Designing a minibinder against the DUF551 domain-containing protein

Target, DUF551 domain-containing protein: MAEKRLIYAEDVIQHLEKWIIEAEKCEAASTYIVAATLKHVLKLVNLAPTAHPACTCQKWHPASEIPLLHHEVDENKCEGTIECDVSEQILLYTEEEGYKVGVYMKDCYGFDGWLNPDYGGTIHHVVEWQYPQKPSRERG
Starting minibinder, 63 residues: SADEIVEALFYKYMDNPEIRERQLRIAKEQLRAAKSEEETRELIIAYYHMLRRYRILKRFRER

Predicted structure:
Amino acid sequence: MAEKRLIYAEDVIQHLEKWIIEAEKCEAASTYIVAATLKHVLKLVNLAPTAHPACTCQKWHPASEIPLLHHEVDENKCEGTIECDVSEQILLYTEEEGYKVGVYMKDCYGFDGWLNPDYGGTIHHVVEWQYPQKPSRERG
Amino acid sequence: SADEIVEALFYKYMDNPEIRERQLRIAKEQLRAAKSEEETRELIIAYYHMLRRYRILKRFRER
Repeated sequence: MAEKRLIYAEDVIQHLEKWIIEAEKCEAASTYIVAATLKHVLKLVNLAPTAHPACTCQKWHPASEIPLLHHEVDENKCEGTIECDVSEQILLYTEEEGYKVGVYMKDCYGFDGWLNPDYGGTIHHVVEWQYPQKPSRERG
Repeated sequence: SADEIVEALFYKYMDNPEIRERQLRIAKEQLRAAKSEEETRELIIAYYHMLRRYRILKRFRER
């Protein structure tokens, strides 16, 4: 079974950069090898081609499947720290309104669902969803 | 009043005036249809959380 899982390269890059810095602080011979290896992995991540629509297998996902989420922290000195997991903007197909753009969110107050990014309202009865195709730069 | 509370929330959190006025009109209609003080309170809380989530999504989009 070939199950493809998309990830945000920048999230991986940020972790690799953090670990390289920590390895270099130690200055032990063994950590030099670790740092060099991590730099090689970072180079490979940066050289990897951006996922092409034909290569990413454009397909509709069932509503029971949750898209890739990344952790967000909203810090406010007066309101405290709010944490949530959110997706990028996603193309949705809904029963009542057809195609819409939405964002999936899980917040610390128990919300777990699709939101309209224009005002934060819930999008109901999502049937299927798809990662949006980026426009071609060659077509201007 | 409930209308005034919801208006204050929308003006504090919603920066798009066209969307703000449309959604505020909907919110006031729902408040008018509320059948109890408890339902009114639940609506205000629901709109607060809706607008808070909008703020989070806006910050994410601006990065």

Whether each change helps or hurts binding is a computed prediction, as are the structures, and no measurement has confirmed any of it.

1. Problem: The starting design is the first reference. A candidate carries three mutations on the binder's helix 3: R53L, Y54L and F60S. Does it hold up?
Solution: No, it shows a large predicted loss, and the reference stays. In the reference, R53 lies against target M105, F111 and L115, Y54 against target D118 and Y119, and F60 against target H70, E72 and E88. With the mutations, the model finds no dependable placement for the binder. Losing two aromatic rings and a charge together is a plausible cause, but the trio can't be separated here.

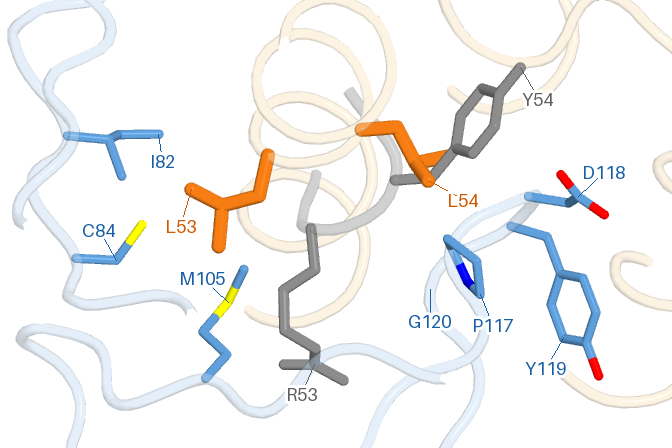
Close-up of R53L and Y54L near target M105, P117, D118 and Y119, with the old side chains gray, the new ones orange and the target's residues blue. Each close-up shows one of several predicted models, with close polar atoms joined by dashes; a bond that most other predictions lack is treated as absent in the text.

2. Problem: From the same reference, the next candidate combines Y13F on helix 1, Q23E on helix 2 and L57E on helix 3. Is it a better binder?
Solution: It is a far poorer predicted binder, and is dropped. L57 starts among target V103, M105, L115 and P117, Q23 rests on target Y119, and Y13 only grazes target E79. None of these contacts can be read reliably afterward. A negative charge at 57 probably sits badly among greasy target residues, though the other two mutations may share the blame.

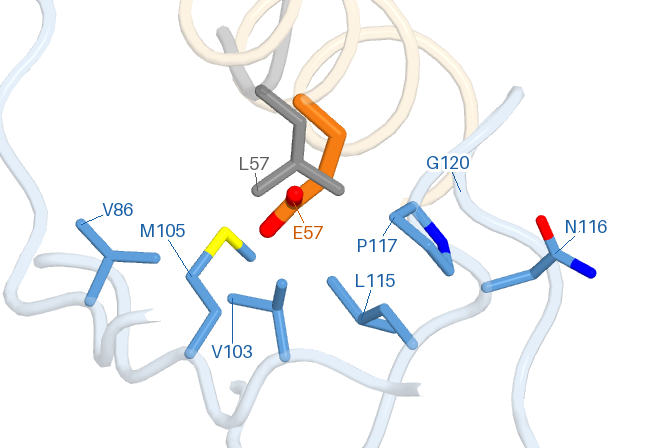
Close-up of L57E near target V103, M105, L115 and P117.

3. Problem: Now a single mutation on helix 2 of the unchanged reference: Q23W. Does a large aromatic side chain help here?
Solution: This one is computed to be strongly unfavorable, so Q23 remains. Glutamine rests against target Y119 in the reference; with tryptophan, the binder has no trustworthy predicted position. Tryptophan's bulk may be too much for this spot, but without a readable pose that remains a guess.

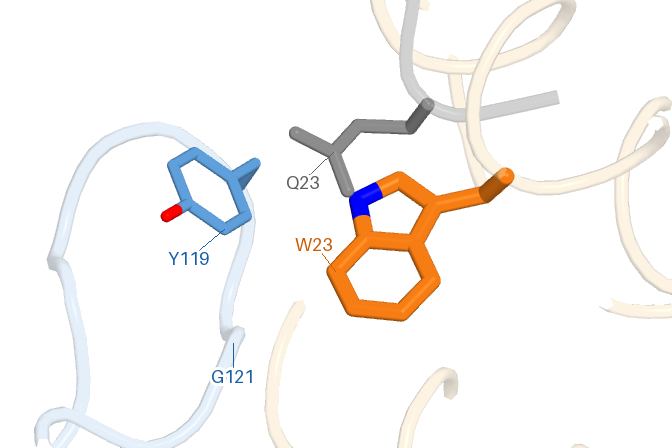
Close-up of Q23W near target Y119 and G121.

4. Problem: R53L returns, this time alone on helix 3. What does the reference lose or gain?
Solution: A large predicted loss follows from this one mutation, and R53 is kept. Arginine lies along target M105, F111 and L115, where leucine might look at home, yet the predicted complex falls apart. The missing positive charge or length is a likely reason. R53L is therefore enough to sink a candidate, although the first trio's other mutations remain unjudged.

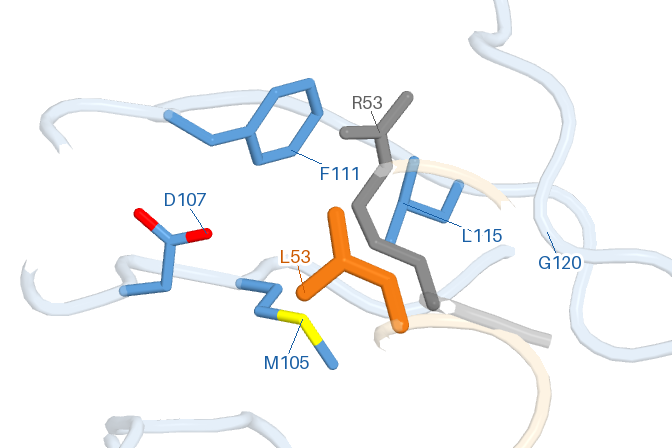
Close-up of R53L near target M105, D107, F111 and L115.

5. Problem: The next candidate pairs Y54F on helix 3 with R63L in the loop at the binder's end. Does the pair improve on the reference?
Solution: The pair is computed to be unfavorable, and neither mutation is carried forward. F54 keeps the tyrosine's contacts with target D118 and Y119. L63, however, has no lasting contact, whereas R63 forms a salt bridge with target E72. Elsewhere, R59 gains an H-bond to the backbone of target V73 and L57 loses target P117. The lost charge pairing probably matters, but two mutations were made.

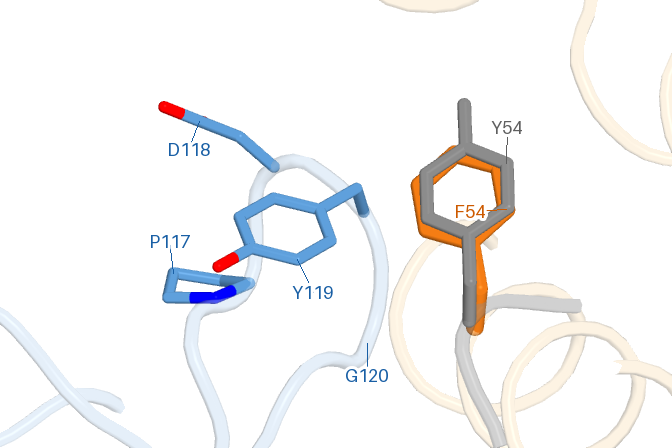
Close-up of Y54F near target P117, D118 and Y119.

6. Problem: On helix 3, F60Y adds a hydroxyl to an aromatic ring. Does the reference benefit?
Solution: The prediction is essentially unchanged, so F60 stays. Y60 keeps its neighbors, target H70, E72 and E88, and adds target V86 and an H-bond to E88. R52 also gains an H-bond to the backbone of target D74. The extra contacts bring no predicted gain; perhaps the ring already supplies most of what this position offers.

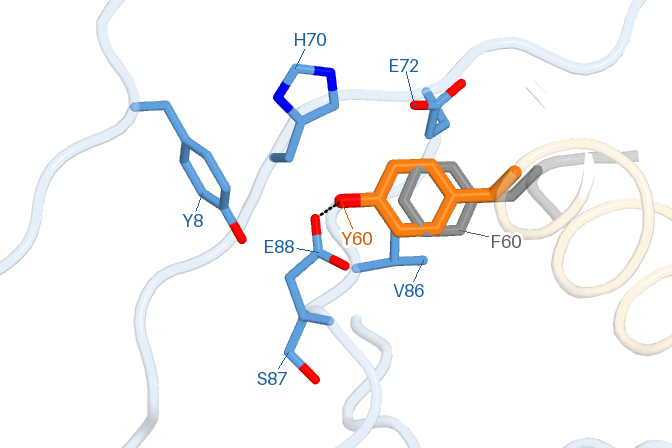
Close-up of F60Y near target H70, E72, V86 and E88.

7. Problem: Here Y54F is tested by itself on the reference. Which way does it go?
Solution: Neither way: the two are predicted to bind about equally, and Y54 is retained. The ring still covers target D118 and Y119. Y48 picks up target E79, including an H-bond, and R52 an H-bond to the backbone of target D74, while L57 loses P117. The tyrosine's hydroxyl seems dispensable. This also points to R63L as the likelier source of the earlier pair's loss.

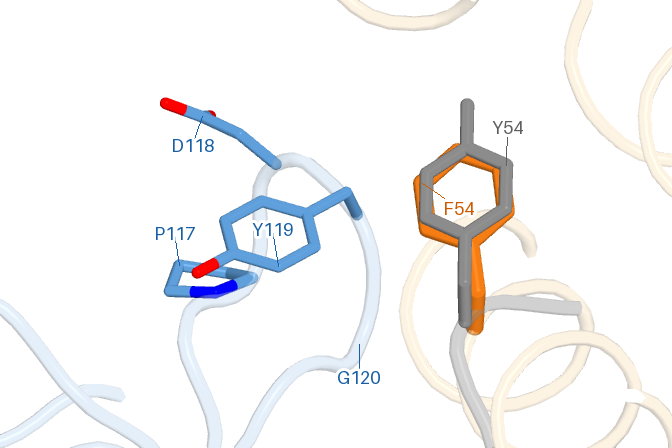
Close-up of Y54F, tested alone, near target P117, D118 and Y119.

8. Problem: Two helix 3 arginines change together: R52K and R59V. Can the reference spare them?
Solution: The result is a predicted loss, and both arginines stay. R52 bridges to target D107 and lies on target I82 and Y109; K52 has only a slight contact with target E79. V59 touches target D74 but cannot form R59's salt bridge with it. F60 gains target D74 and C84, while H49 loses Y109. Weaker charge pairing with an acidic surface is a reasonable explanation for the pair.

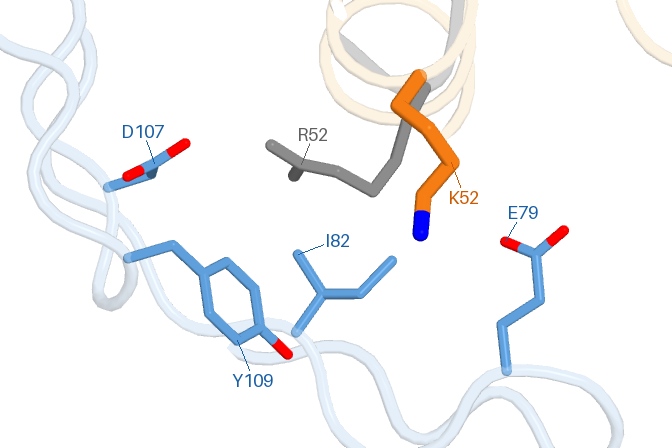
Close-up of R52K near target E79, I82, D107 and Y109.

9. Problem: Still on helix 3, the reference receives H49L. Is leucine preferable to histidine?
Solution: Yes, it is a better predicted binder, and the H49L design becomes the new reference. Both side chains rest on target Y109, so the main contact is kept. R59 also gains an H-bond to the backbone of target V73. Greasy leucine probably suits the tyrosine's ring better than the more polar histidine does.

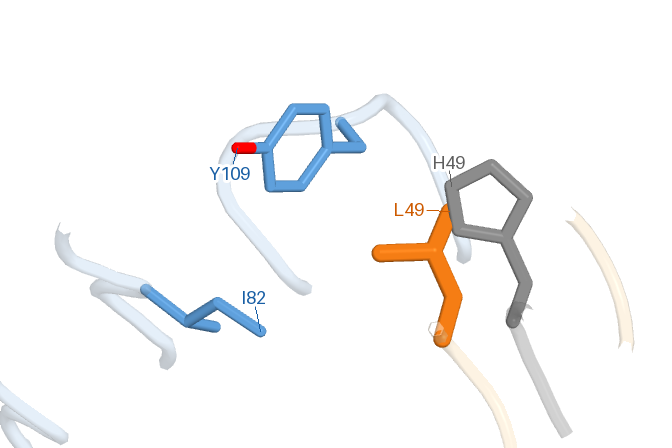
Close-up of H49L near target I82 and Y109.

10. Problem: The new reference takes M14P in a loop, plus L49K and L57A on helix 3. What happens?
Solution: A large predicted loss, so the reference stands. P14 retains only a slight touch on target Y119, K49 loses target Y109, and A57 keeps P117 but not V103, M105 or L115. The binder shifts, losing contacts from K12 and Y13 to target E79 and from I19 to D118. New contacts from E7, Y11 and R52 don't compensate. Less greasy surface may explain much of this, but the mutations are not separated.

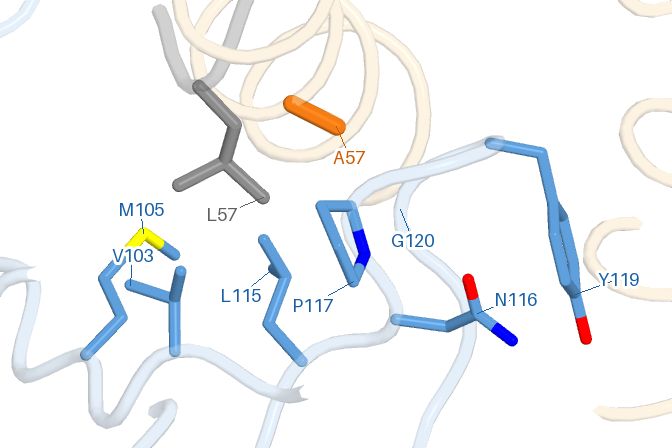
Close-up of L57A near target V103, M105, L115 and P117.

11. Problem: One helix 3 mutation is made in the H49L reference: R52L. Is the arginine's charge needed?
Solution: Apparently not, as predicted binding is about level; still, R52 stays in the reference. Arginine has salt bridges with target D74 and E79, H-bonds to the backbone of D74 and G80, and contact with I82. Leucine keeps only I82. R55 gains an H-bond to the backbone of G80, while R59 loses its own to V73. Greasy contact with I82 may offset the lost polar ones.

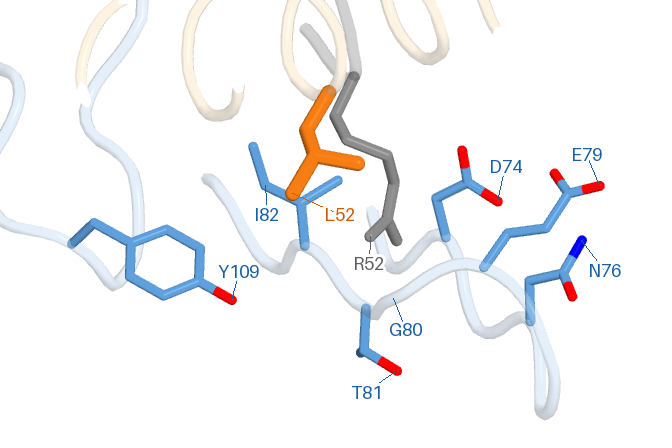
Close-up of R52L near target D74, E79, G80 and I82.

12. Problem: Position 52 changes differently, with R52Q on helix 3 joined by R63K in the end loop. Does this pair work?
Solution: It is a poorer predicted binder, and the reference is kept. Q52 gives up R52's contacts with target D74, G80 and I82, leaving a faint one with E79. K63 also has only a light touch on target E72, where R63 has a salt bridge. F60 gains E72, but R59 loses the backbone of V73. Glutamine offers neither charge nor much greasy surface, a likely handicap, though K63 may contribute.

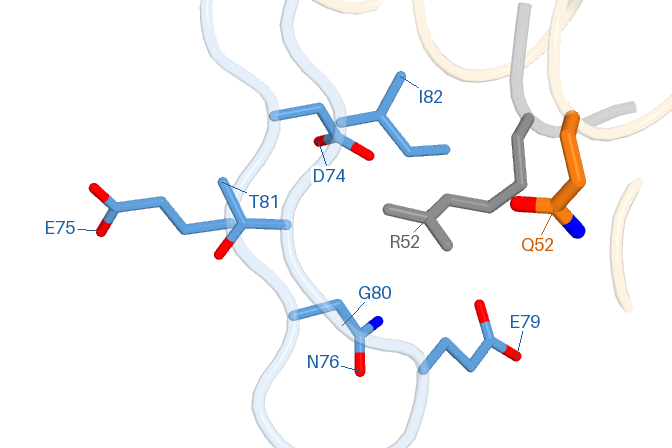
Close-up of R52Q near target D74, E79, G80 and I82.

13. Problem: This candidate combines N16D in a loop with Y48V and F60R on helix 3. Will new charges help?
Solution: They come with a large predicted loss, and all three mutations are discarded. Position 16 has no steady contact before or after. V48 loses Y48's H-bond and packing with target E79. R60 gains salt bridges with target E72 and E88 but leaves H70, while I19 loses D118 and I56 loses I82. Removing two aromatic side chains may cost more than the new salt bridges return.

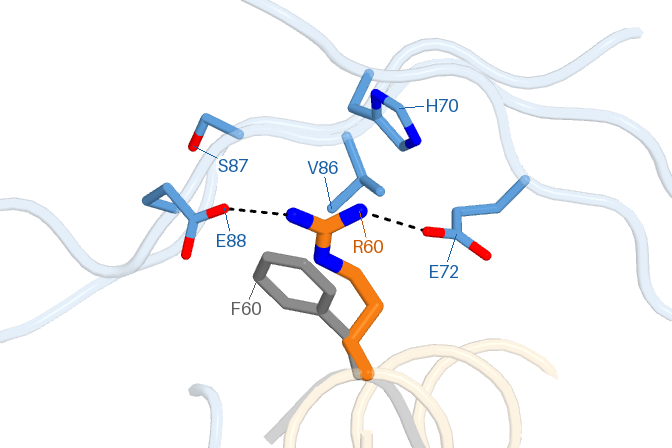
Close-up of F60R near target H70, E72, V86 and E88.

14. Problem: Two neighbors on one helix 3 stretch change: R53L and L57H. Can the reference absorb both?
Solution: It cannot, by a wide predicted margin, so both originals stay. R53 now pairs with target D107 as well as lying on M105, F111 and L115; L57 covers V103, M105, L115 and P117. The mutated binder has no reliable pose. Losing R53's charge is a likely cause, in line with R53L alone, and leaves the effect of H57 unknown.

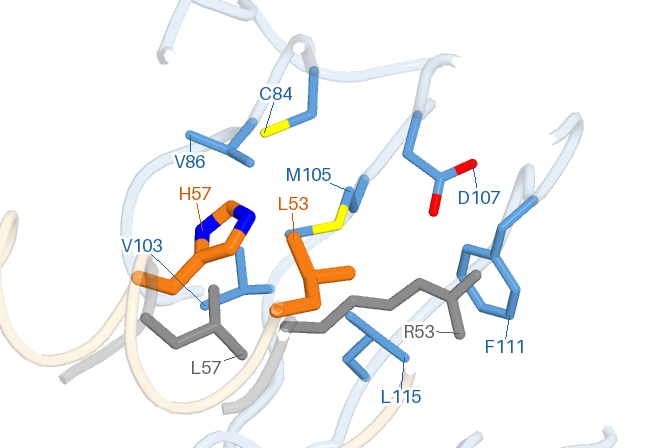
Close-up of R53L and L57H, laid onto the earlier design's pose, near target V103, M105, D107, F111 and L115.

15. Problem: Near the end of helix 3, R61W is tried alone. Does a broad ring suit this edge?
Solution: The change is computed to be unfavorable, and R61 remains. The arginine makes an H-bond to the backbone of target P117. Tryptophan lies on P117 and target Q89 instead, and I19 gains Y119. More surface contact evidently doesn't compensate here, perhaps because the H-bond is gone.

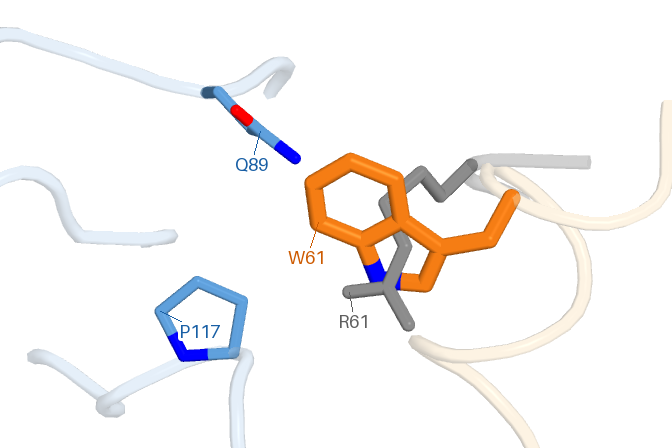
Close-up of R61W near target Q89 and P117.

16. Problem: Two glutamines enter helix 3 together: L57Q and R61Q. How does the reference respond?
Solution: With a predicted gain, so L57Q and R61Q join H49L in the new reference. Q57 gives up target V103, M105 and L115 but keeps P117 and adds an H-bond to its backbone. Q61 makes an H-bond to the backbone of target S87 and touches E88 and Q89. Y54 gains P117, and F60 gains E72 and V86. Uncharged polar side chains seem suited to these backbone groups, though the pair shares the credit.

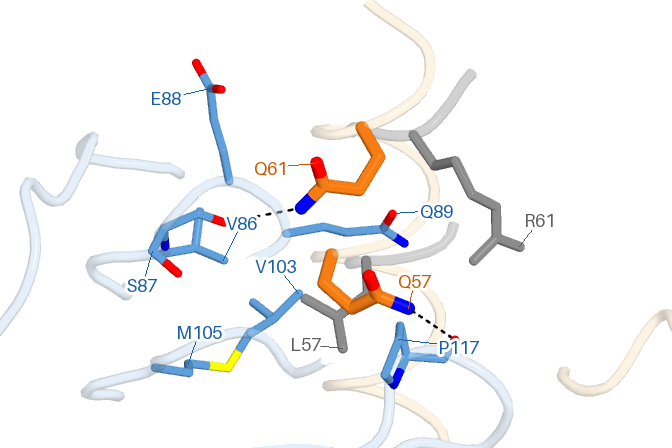
Close-up of L57Q and R61Q near target S87, E88, Q89 and P117.

17. Problem: The updated reference receives K12R on helix 1 and Q57L on helix 3, the latter restoring the original leucine. Is that an improvement?
Solution: It gives a predicted loss, and K12 and Q57 stay. R12 keeps the salt bridge with target E79. L57 recovers V103, M105 and L115 but loses the H-bond to the backbone of P117; Q61 also loses S87 and E88, and Y54 loses P117. The missing polar contacts are the likelier reason, though K12R cannot be excluded.

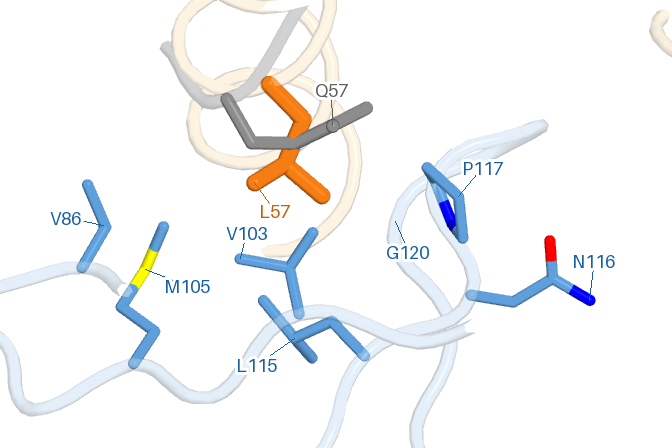
Close-up of Q57L near target V103, M105, L115 and P117.

18. Problem: Three mutations arrive together: Y13L on helix 1, with Y48H and R52L on helix 3. Do they improve the reference?
Solution: They do: the trio is computed to be favorable and is carried forward. L13 packs against target E79, H48 makes an H-bond to the backbone of E79, and L52 covers G80 and I82. R55 gains a salt bridge with E79 and an H-bond to the backbone of G80, while K12 loses its salt bridge with E79. R55 may partly replace R52's charge. R52L alone was neutral in an earlier reference, so the gain belongs to the set.

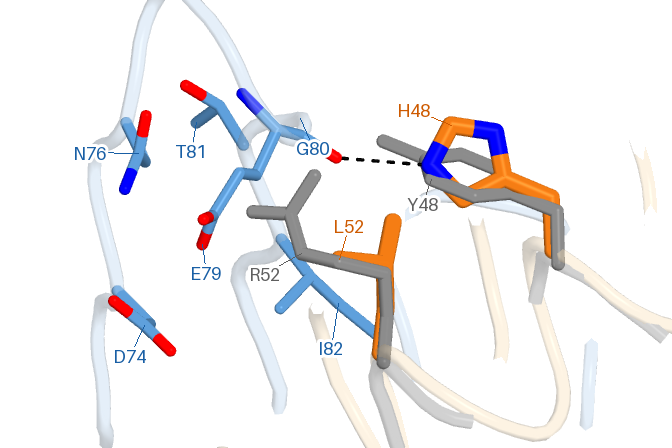
Close-up of Y48H and R52L near target D74, E79, G80 and I82.

This last reference is the best design overall, with a large predicted gain over the start. It carries Y13L, Y48H, H49L, R52L, L57Q and R61Q.

Final design: SADEIVEALFYKLMDNPEIRERQLRIAKEQLRAAKSEEETRELIIAYHLMLLRYRIQKRFQER

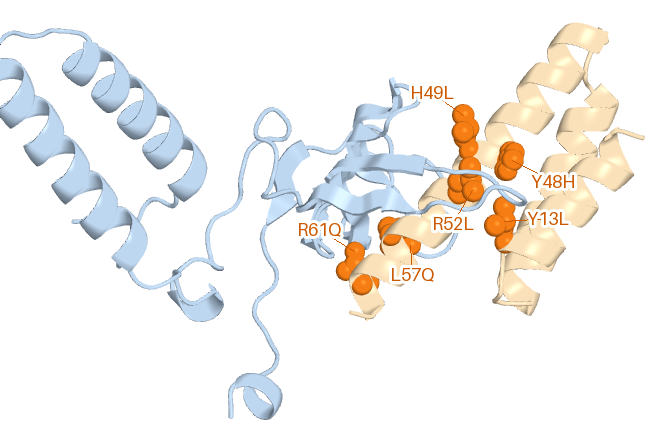
The whole final complex, with the target pale blue, the binder pale orange and the side chains that differ from the start shown as orange spheres.

What this target wants from a binder

The predictions favor a helix 3 that mixes greasy, aromatic and positively charged side chains. R53 is the clearest requirement: it lies on target M105, F111 and L115 and pairs with D107, and R53L alone brings a large predicted loss. R55 and R59 face acidic D74, and R63 faces E72. Keeping these arginines is the safer choice, though R55 was never varied and R59 and R63 changed only in pairs.

Aromatic rings are favored at 54, by target D118 and Y119, and at 60, by H70, E72 and E88. Tyrosine and phenylalanine are predicted to be equivalent at each. Leucine is favored over histidine at 49, against Y109. At 52, arginine and leucine are about equal when tested alone, while lysine and glutamine appear only in losing pairs.

At 57 and 61, glutamines that reach the target's backbone look favorable together. At 13 and 48, leucine and histidine belong to a winning trio, so their separate worth is unknown.

The predictions advise against tryptophan at 23 or 61. They also give reason for caution with glutamate, alanine or histidine at 57, lysine at 49, and serine or arginine at 60, though each was tested only alongside other mutations. Finally, a longer list of contacts is no guarantee of a better predicted binder.